# Minibinder variants against a bacterial HTH crp-type domain-containing protein

Target sequence: MLDSFLKQSKPMLYRRKETITEADDFNRIFFLNQGYVRLYTISGEGAELTLHIFPPSSIFPILWTFEPEPNKYYFESLTPVEVYSCEKNKLRQLVAEKPDAGMEILQQLSSFSQSAIKKLEFKIFGGAYQQIVAMILDLAACFGKNEKESTIISYWFTHQDIASLTGLSRERVTIEINHLLNKKLIYYDNHFIAIPRLQLLRSEVE

Starting binder: MSEEEKAKLALAIIMLLDVLIPGQEKAAREGSKATLELLRQMHENGNKFIEAAKKRDKEGMEKYYDKIVEVRRKFLESQ

All structures and binding outcomes here are computed predictions, not measurements.

## Ala27Lys

As a variant of the starting design, Ala27Lys is predicted to be a much weaker binder. Ala27, in the binder's first helix, rests against target Leu120, whereas the lysine variant yields no reliable complex. A long, charged side chain probably fits poorly against this nonpolar spot.

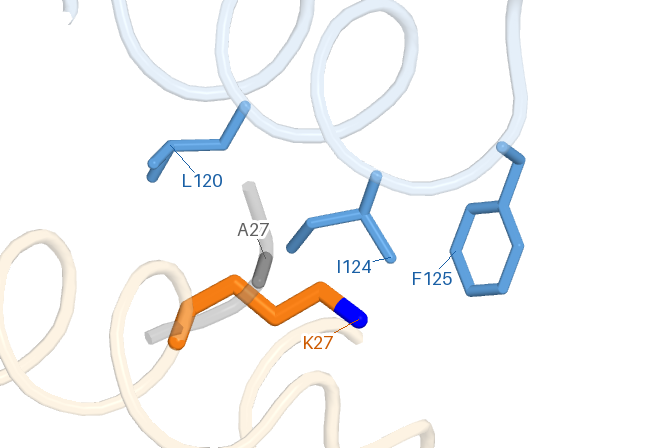
Ala27Lys near target Leu120, Ile124 and Phe125, with the old side chain gray, the new one orange and target residues blue. Throughout, dashed lines are the polar contacts of just the one model drawn; the discussion ignores those that don't recur across predictions.

## Leu36Lys

For the Leu36Lys variant, predicted affinity declines sharply. Leu36, in the binder's second helix, lies against target Ile117, Leu120, Glu121 and Ile124. With lysine, the model cannot place the binder with confidence. Burying a charge in this mostly hydrophobic patch plausibly costs more than nearby Glu121 can repay.

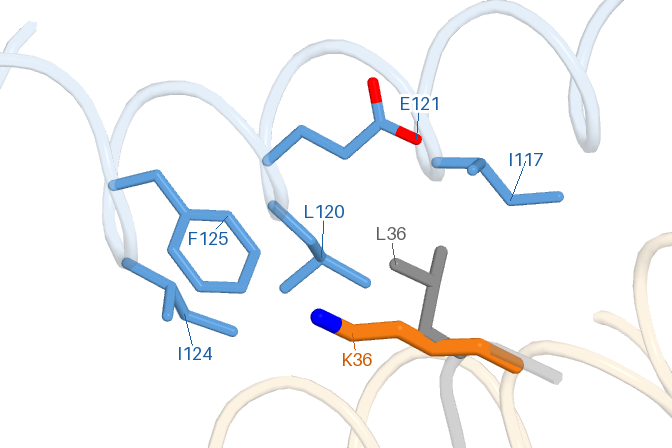
Leu36Lys beside target Ile117, Leu120, Glu121 and Ile124.

## Leu9Ala, Pro22Leu and Lys33Ala

Together, Leu9Ala, Pro22Leu and Lys33Ala greatly weaken predicted binding. In the incumbent, still the starting design, Leu9 meets target Val95, Pro99, Gly102 and Leu106, Pro22 grazes Tyr73, and Lys33 lies against Ile124 and Phe125. No dependable pose emerges. The alanines remove contact surface from both helices, but no single mutation can be blamed.

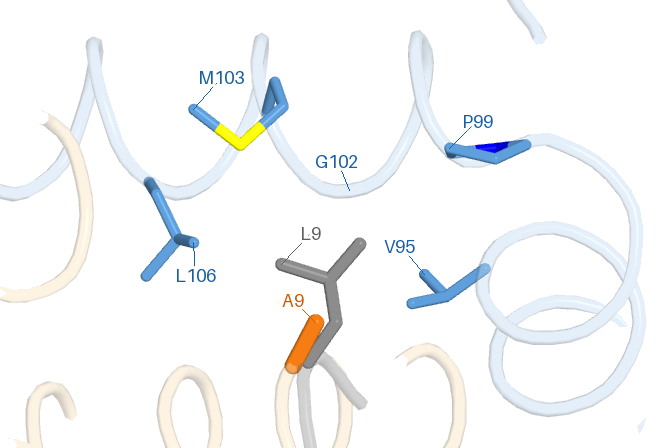
Leu9Ala near target Val95, Pro99, Gly102 and Leu106.

## Glu25Pro

The predicted effect of Glu25Pro is binding comparable to the incumbent's. Proline keeps the glutamate's contacts with target Thr41, Leu51 and Tyr73 but gives up the hydrogen bond to Tyr73. Binder Gln24 also loses its hydrogen bond to the target's Leu51 backbone while gaining contact with Phe112. Neither bond appears essential here, though the mutation is not kept.

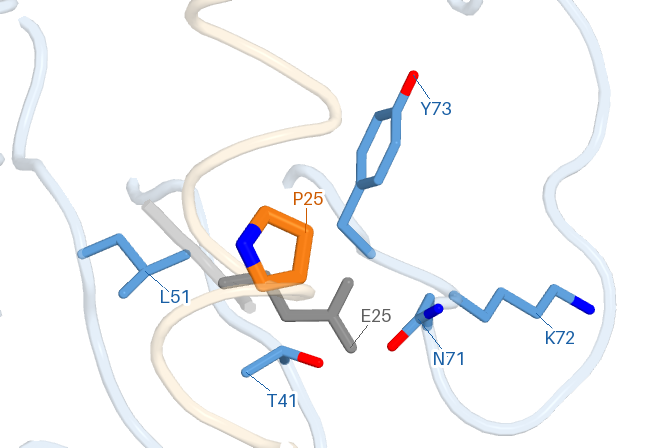
Glu25Pro beside target Thr41, Leu51 and Tyr73.

## Pro22Ile, Glu25Phe and Leu36Gln

With Pro22Ile, Glu25Phe and Leu36Gln in place, the binder is predicted to fall far short of the incumbent. Its placement becomes uncertain, leaving no contacts to compare. The first two mutations alter positions near target Tyr73, and the third puts a polar amide against Ile117, Leu120 and Ile124. That echoes Leu36Lys, although the three effects cannot be separated.

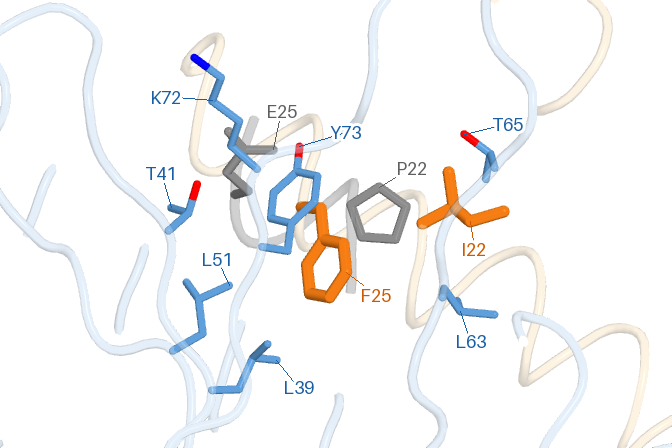
Glu25Phe and Pro22Ile near target Thr41, Leu51 and Tyr73.

## Ser32Val, His43Asn and Ile50Trp

In the variant combining Ser32Val, His43Asn and Ile50Trp, the modelled association is far weaker than in the incumbent. Binder Ser32, in a loop, only brushes target Ile124. His43 hydrogen-bonds to target Ser113 among Ser110, Gln114 and Ile117, while Ile50 contacts Met103, Leu106 and Gln107. The variant has no trustworthy docking arrangement. Asparagine may be too short or tryptophan too bulky, but neither is tested alone.

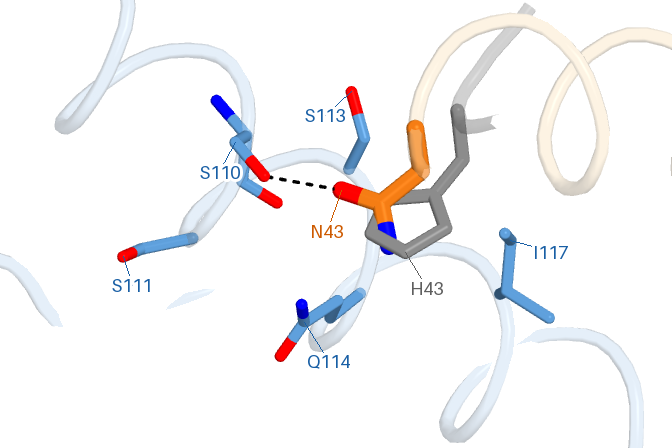
His43Asn near target Ser110, Ser113, Gln114 and Ile117.

## Pro22Trp

Pro22Trp makes a weaker predicted binder than the incumbent. Where proline skims target Tyr73, tryptophan reaches Glu67. Binder Leu20 and His43 gain contacts, but Gln24 loses its packing against target Leu51 and Ala28 leaves Lys123. The large ring may shift the first helix for little return.

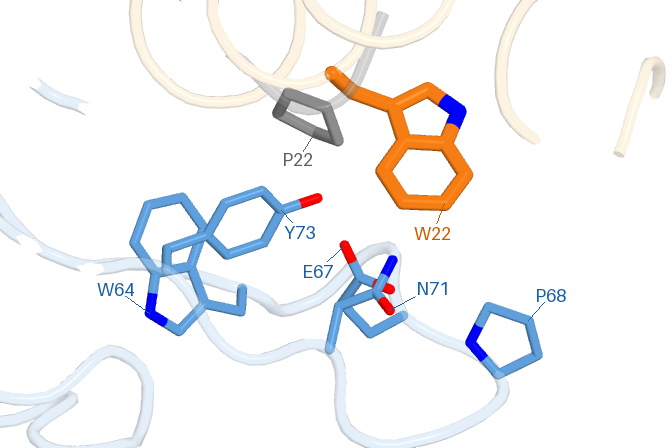
Pro22Trp near target Glu67 and Tyr73.

## Ile21Leu

For the Ile21Leu variant, predicted affinity improves, and it becomes the incumbent. Isoleucine touches target Leu39, Pro61 and Tyr73, whereas leucine touches Leu63, Tyr73 and Phe112. Branching one carbon farther from the backbone probably suits this hydrophobic pocket and also favors the helix. Binder Ile13 and Ile14 gain contacts with target Leu109 and Phe66, respectively, while Lys6, Leu9 and Ala10 shed some.

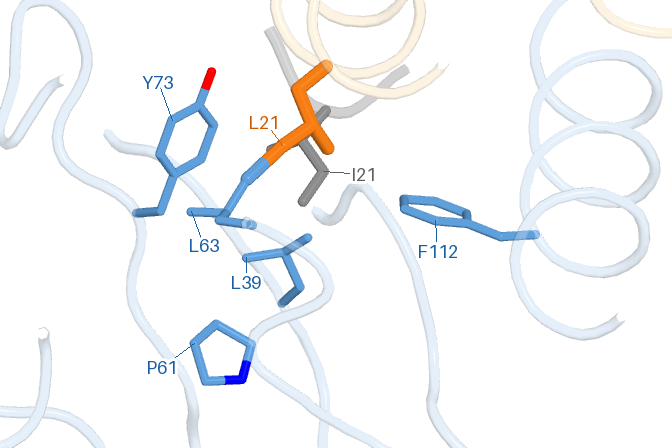
Ile21Leu among target Leu39, Pro61, Leu63, Tyr73 and Phe112.

## Leu39Asn

Leu39Asn weakens predicted binding relative to the new incumbent. The binder's Leu39, in its second helix, leans on target Ile117, but asparagine makes only glancing contact with Ile117 and Ser113. Several contacts along the first helix also rearrange. A short polar side chain likely covers Ile117 less well.

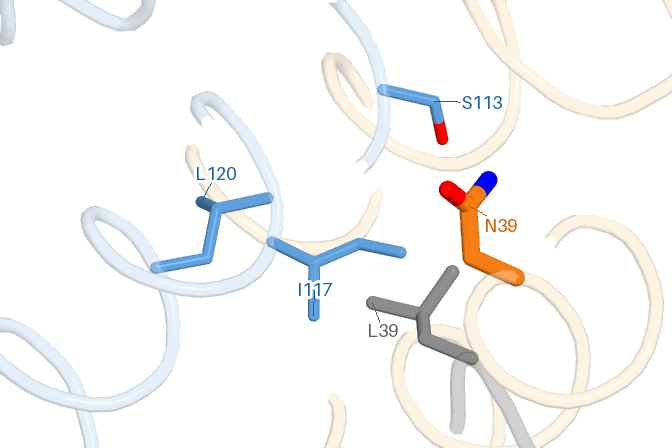
Binder Leu39Asn near target Ser113 and Ile117.

## Ile14Lys, Leu36Phe and Ile50Phe

The joint effect of Ile14Lys, Leu36Phe and Ile50Phe is reduced predicted binding. Binder Lys14 stays on target Phe66 and adds a salt bridge to Glu67. Both phenylalanines keep their predecessors' partners, with Phe36 also reaching target Phe125. However, binder Arg40 loses target Ile117 and its salt bridge to Glu121, and Leu20 leaves Phe112. The larger rings may displace neighbors, though no mutation is isolated.

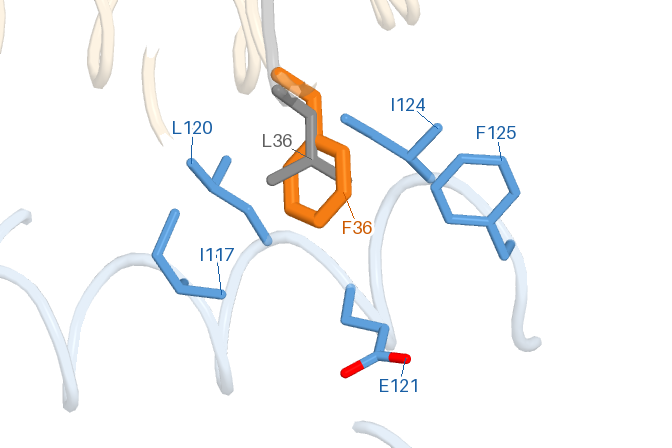
Leu36Phe among target Ile117, Leu120, Glu121, Ile124 and Phe125.

## Ala27Val

With Ala27Val in place, the binder underperforms the incumbent in the prediction. Valine keeps target Leu120 and adds Ile124, but binder Ile13, Glu25 and Leu36 lose contact with target Leu109, Thr41 and Ile117, respectively. Taken with Ala27Lys, this suggests little room for anything larger than alanine, even a nonpolar residue.

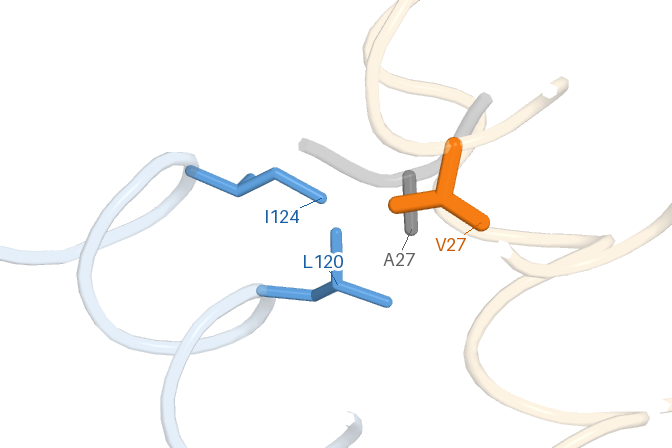
Ala27Val beside target Leu120 and Ile124.

## Leu21Asn

In the Leu21Asn variant, predicted binding is far weaker than in the incumbent. Asparagine retains target Leu63 and its backbone hydrogen-bonds to Tyr73, but leucine's packing against Tyr73 and Phe112 disappears. Binder Gln24 also comes away from target Leu51. One hydrogen bond apparently cannot replace nonpolar filling of this pocket.

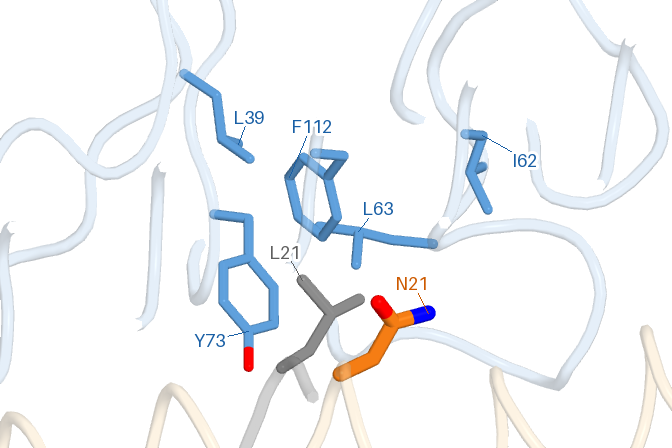
Leu21Asn near target Leu63, Tyr73 and Phe112.

## Leu21Pro

Leu21Pro is expected to be a weaker binder than the incumbent, though by less than Leu21Asn. Proline also forms a backbone hydrogen bond to target Tyr73, but loses the packing against Leu63, Tyr73 and Phe112. It probably underfills the pocket and may distort the helix, while avoiding the cost of burying a polar side chain.

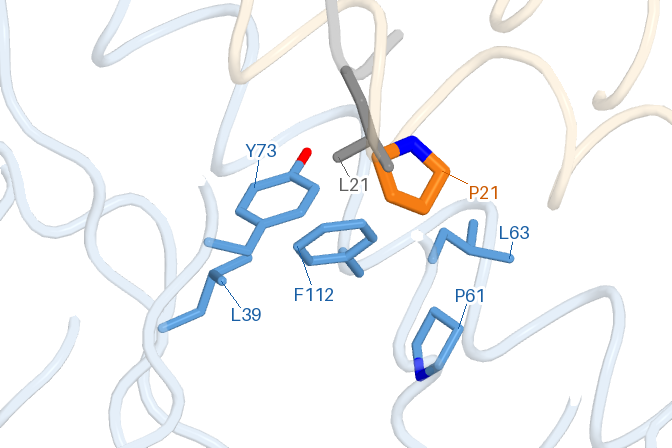
Leu21Pro near target Leu63, Tyr73 and Phe112.

## Glu25Arg

For the Glu25Arg variant, computed affinity drops steeply. The incumbent's glutamate touches target Thr41 and Leu49, whereas arginine lies against Lys72 and Tyr73, and binder Ile13, Ile14 and Leu20 each lose a contact. Since proline was tolerated earlier, losing the negative charge is unlikely to be the whole explanation. Arginine's length, or its positive charge beside Lys72, is a likelier cause.

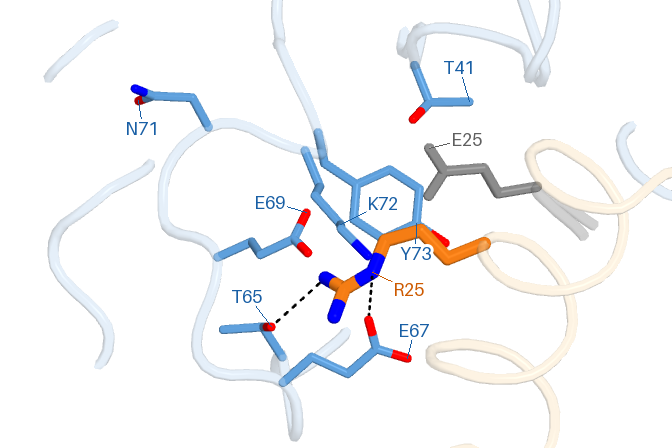
Glu25Arg near target Thr41, Lys72 and Tyr73.

## Ala10Ile, Met15Asn and Arg56Gly

Ala10Ile, Met15Asn and Arg56Gly together strengthen predicted binding, and all three are kept. The incumbent's Ala10 has no consistent partner, while isoleucine meets target Pro99, Gly102, Met103 and Leu106. Binder positions 15 and 56 make no stable target contact before or after. Added hydrophobic coverage at position 10 is the natural explanation, but the other mutations could contribute through the binder's fold.

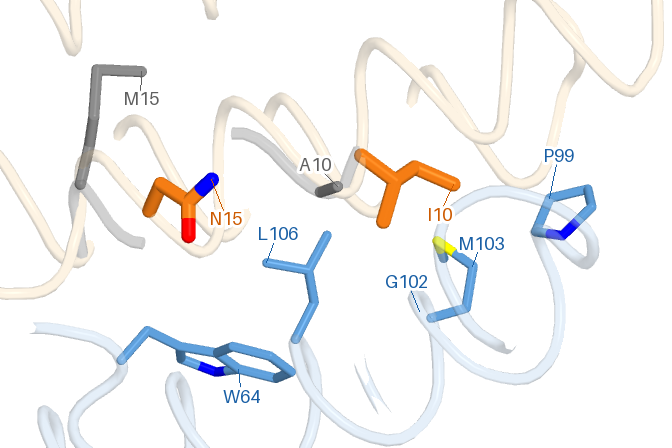
Ala10Ile and Met15Asn, with the old binder overlaid on the new pose, and target Trp64, Pro99, Gly102, Met103 and Leu106.

## The resulting design

The best design carries Ala10Ile, Met15Asn, Ile21Leu and Arg56Gly. It is predicted to bind far better than the starting design, with a confidently modelled interface.

Final binder: MSEEEKAKLILAIINLLDVLLPGQEKAAREGSKATLELLRQMHENGNKFIEAAKKGDKEGMEKYYDKIVEVRRKFLESQ

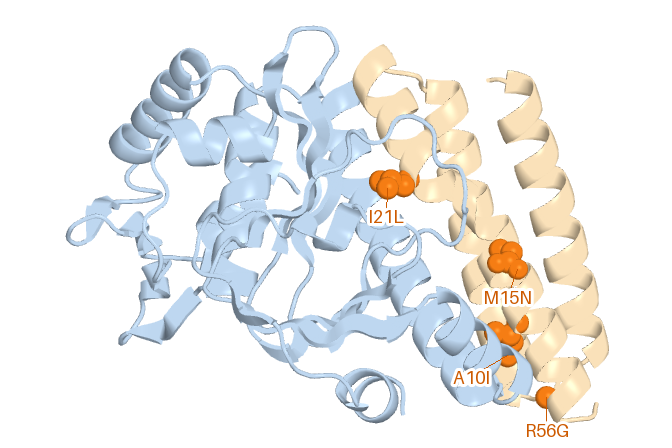
The final complex, with the target pale blue, the binder pale orange and side chains that differ from the start as orange spheres.

## What this target wants

The predictions favor two binder helices covering the target's largely hydrophobic helical surface from Pro99 to Phe125. The best-supported choice is leucine at binder position 21, in the pocket of target Leu39, Leu51, Leu63, Tyr73 and Phe112. They also favor alanine at 27 against target Leu120, leucine at 36 against Ile117, Leu120 and Ile124, and leucine over asparagine at 39. Binder Ile10, Ile14 and Ile50 gather around target Leu106, though none is tested alone.

Polar contacts accompany this packing: binder Gln24 to the target's Leu51 backbone, Glu25 to Tyr73, Arg40 to Glu121, His43 to Ser113 and Asn47 to Ser110. Their individual worth is unproven, and the first two can be lost at little predicted cost.

The predictions disfavor asparagine or proline at binder position 21, tryptophan at 22, arginine at 25, larger residues at 27 and lysine at 36. A new contact tends not to pay when it unsettles the existing fit.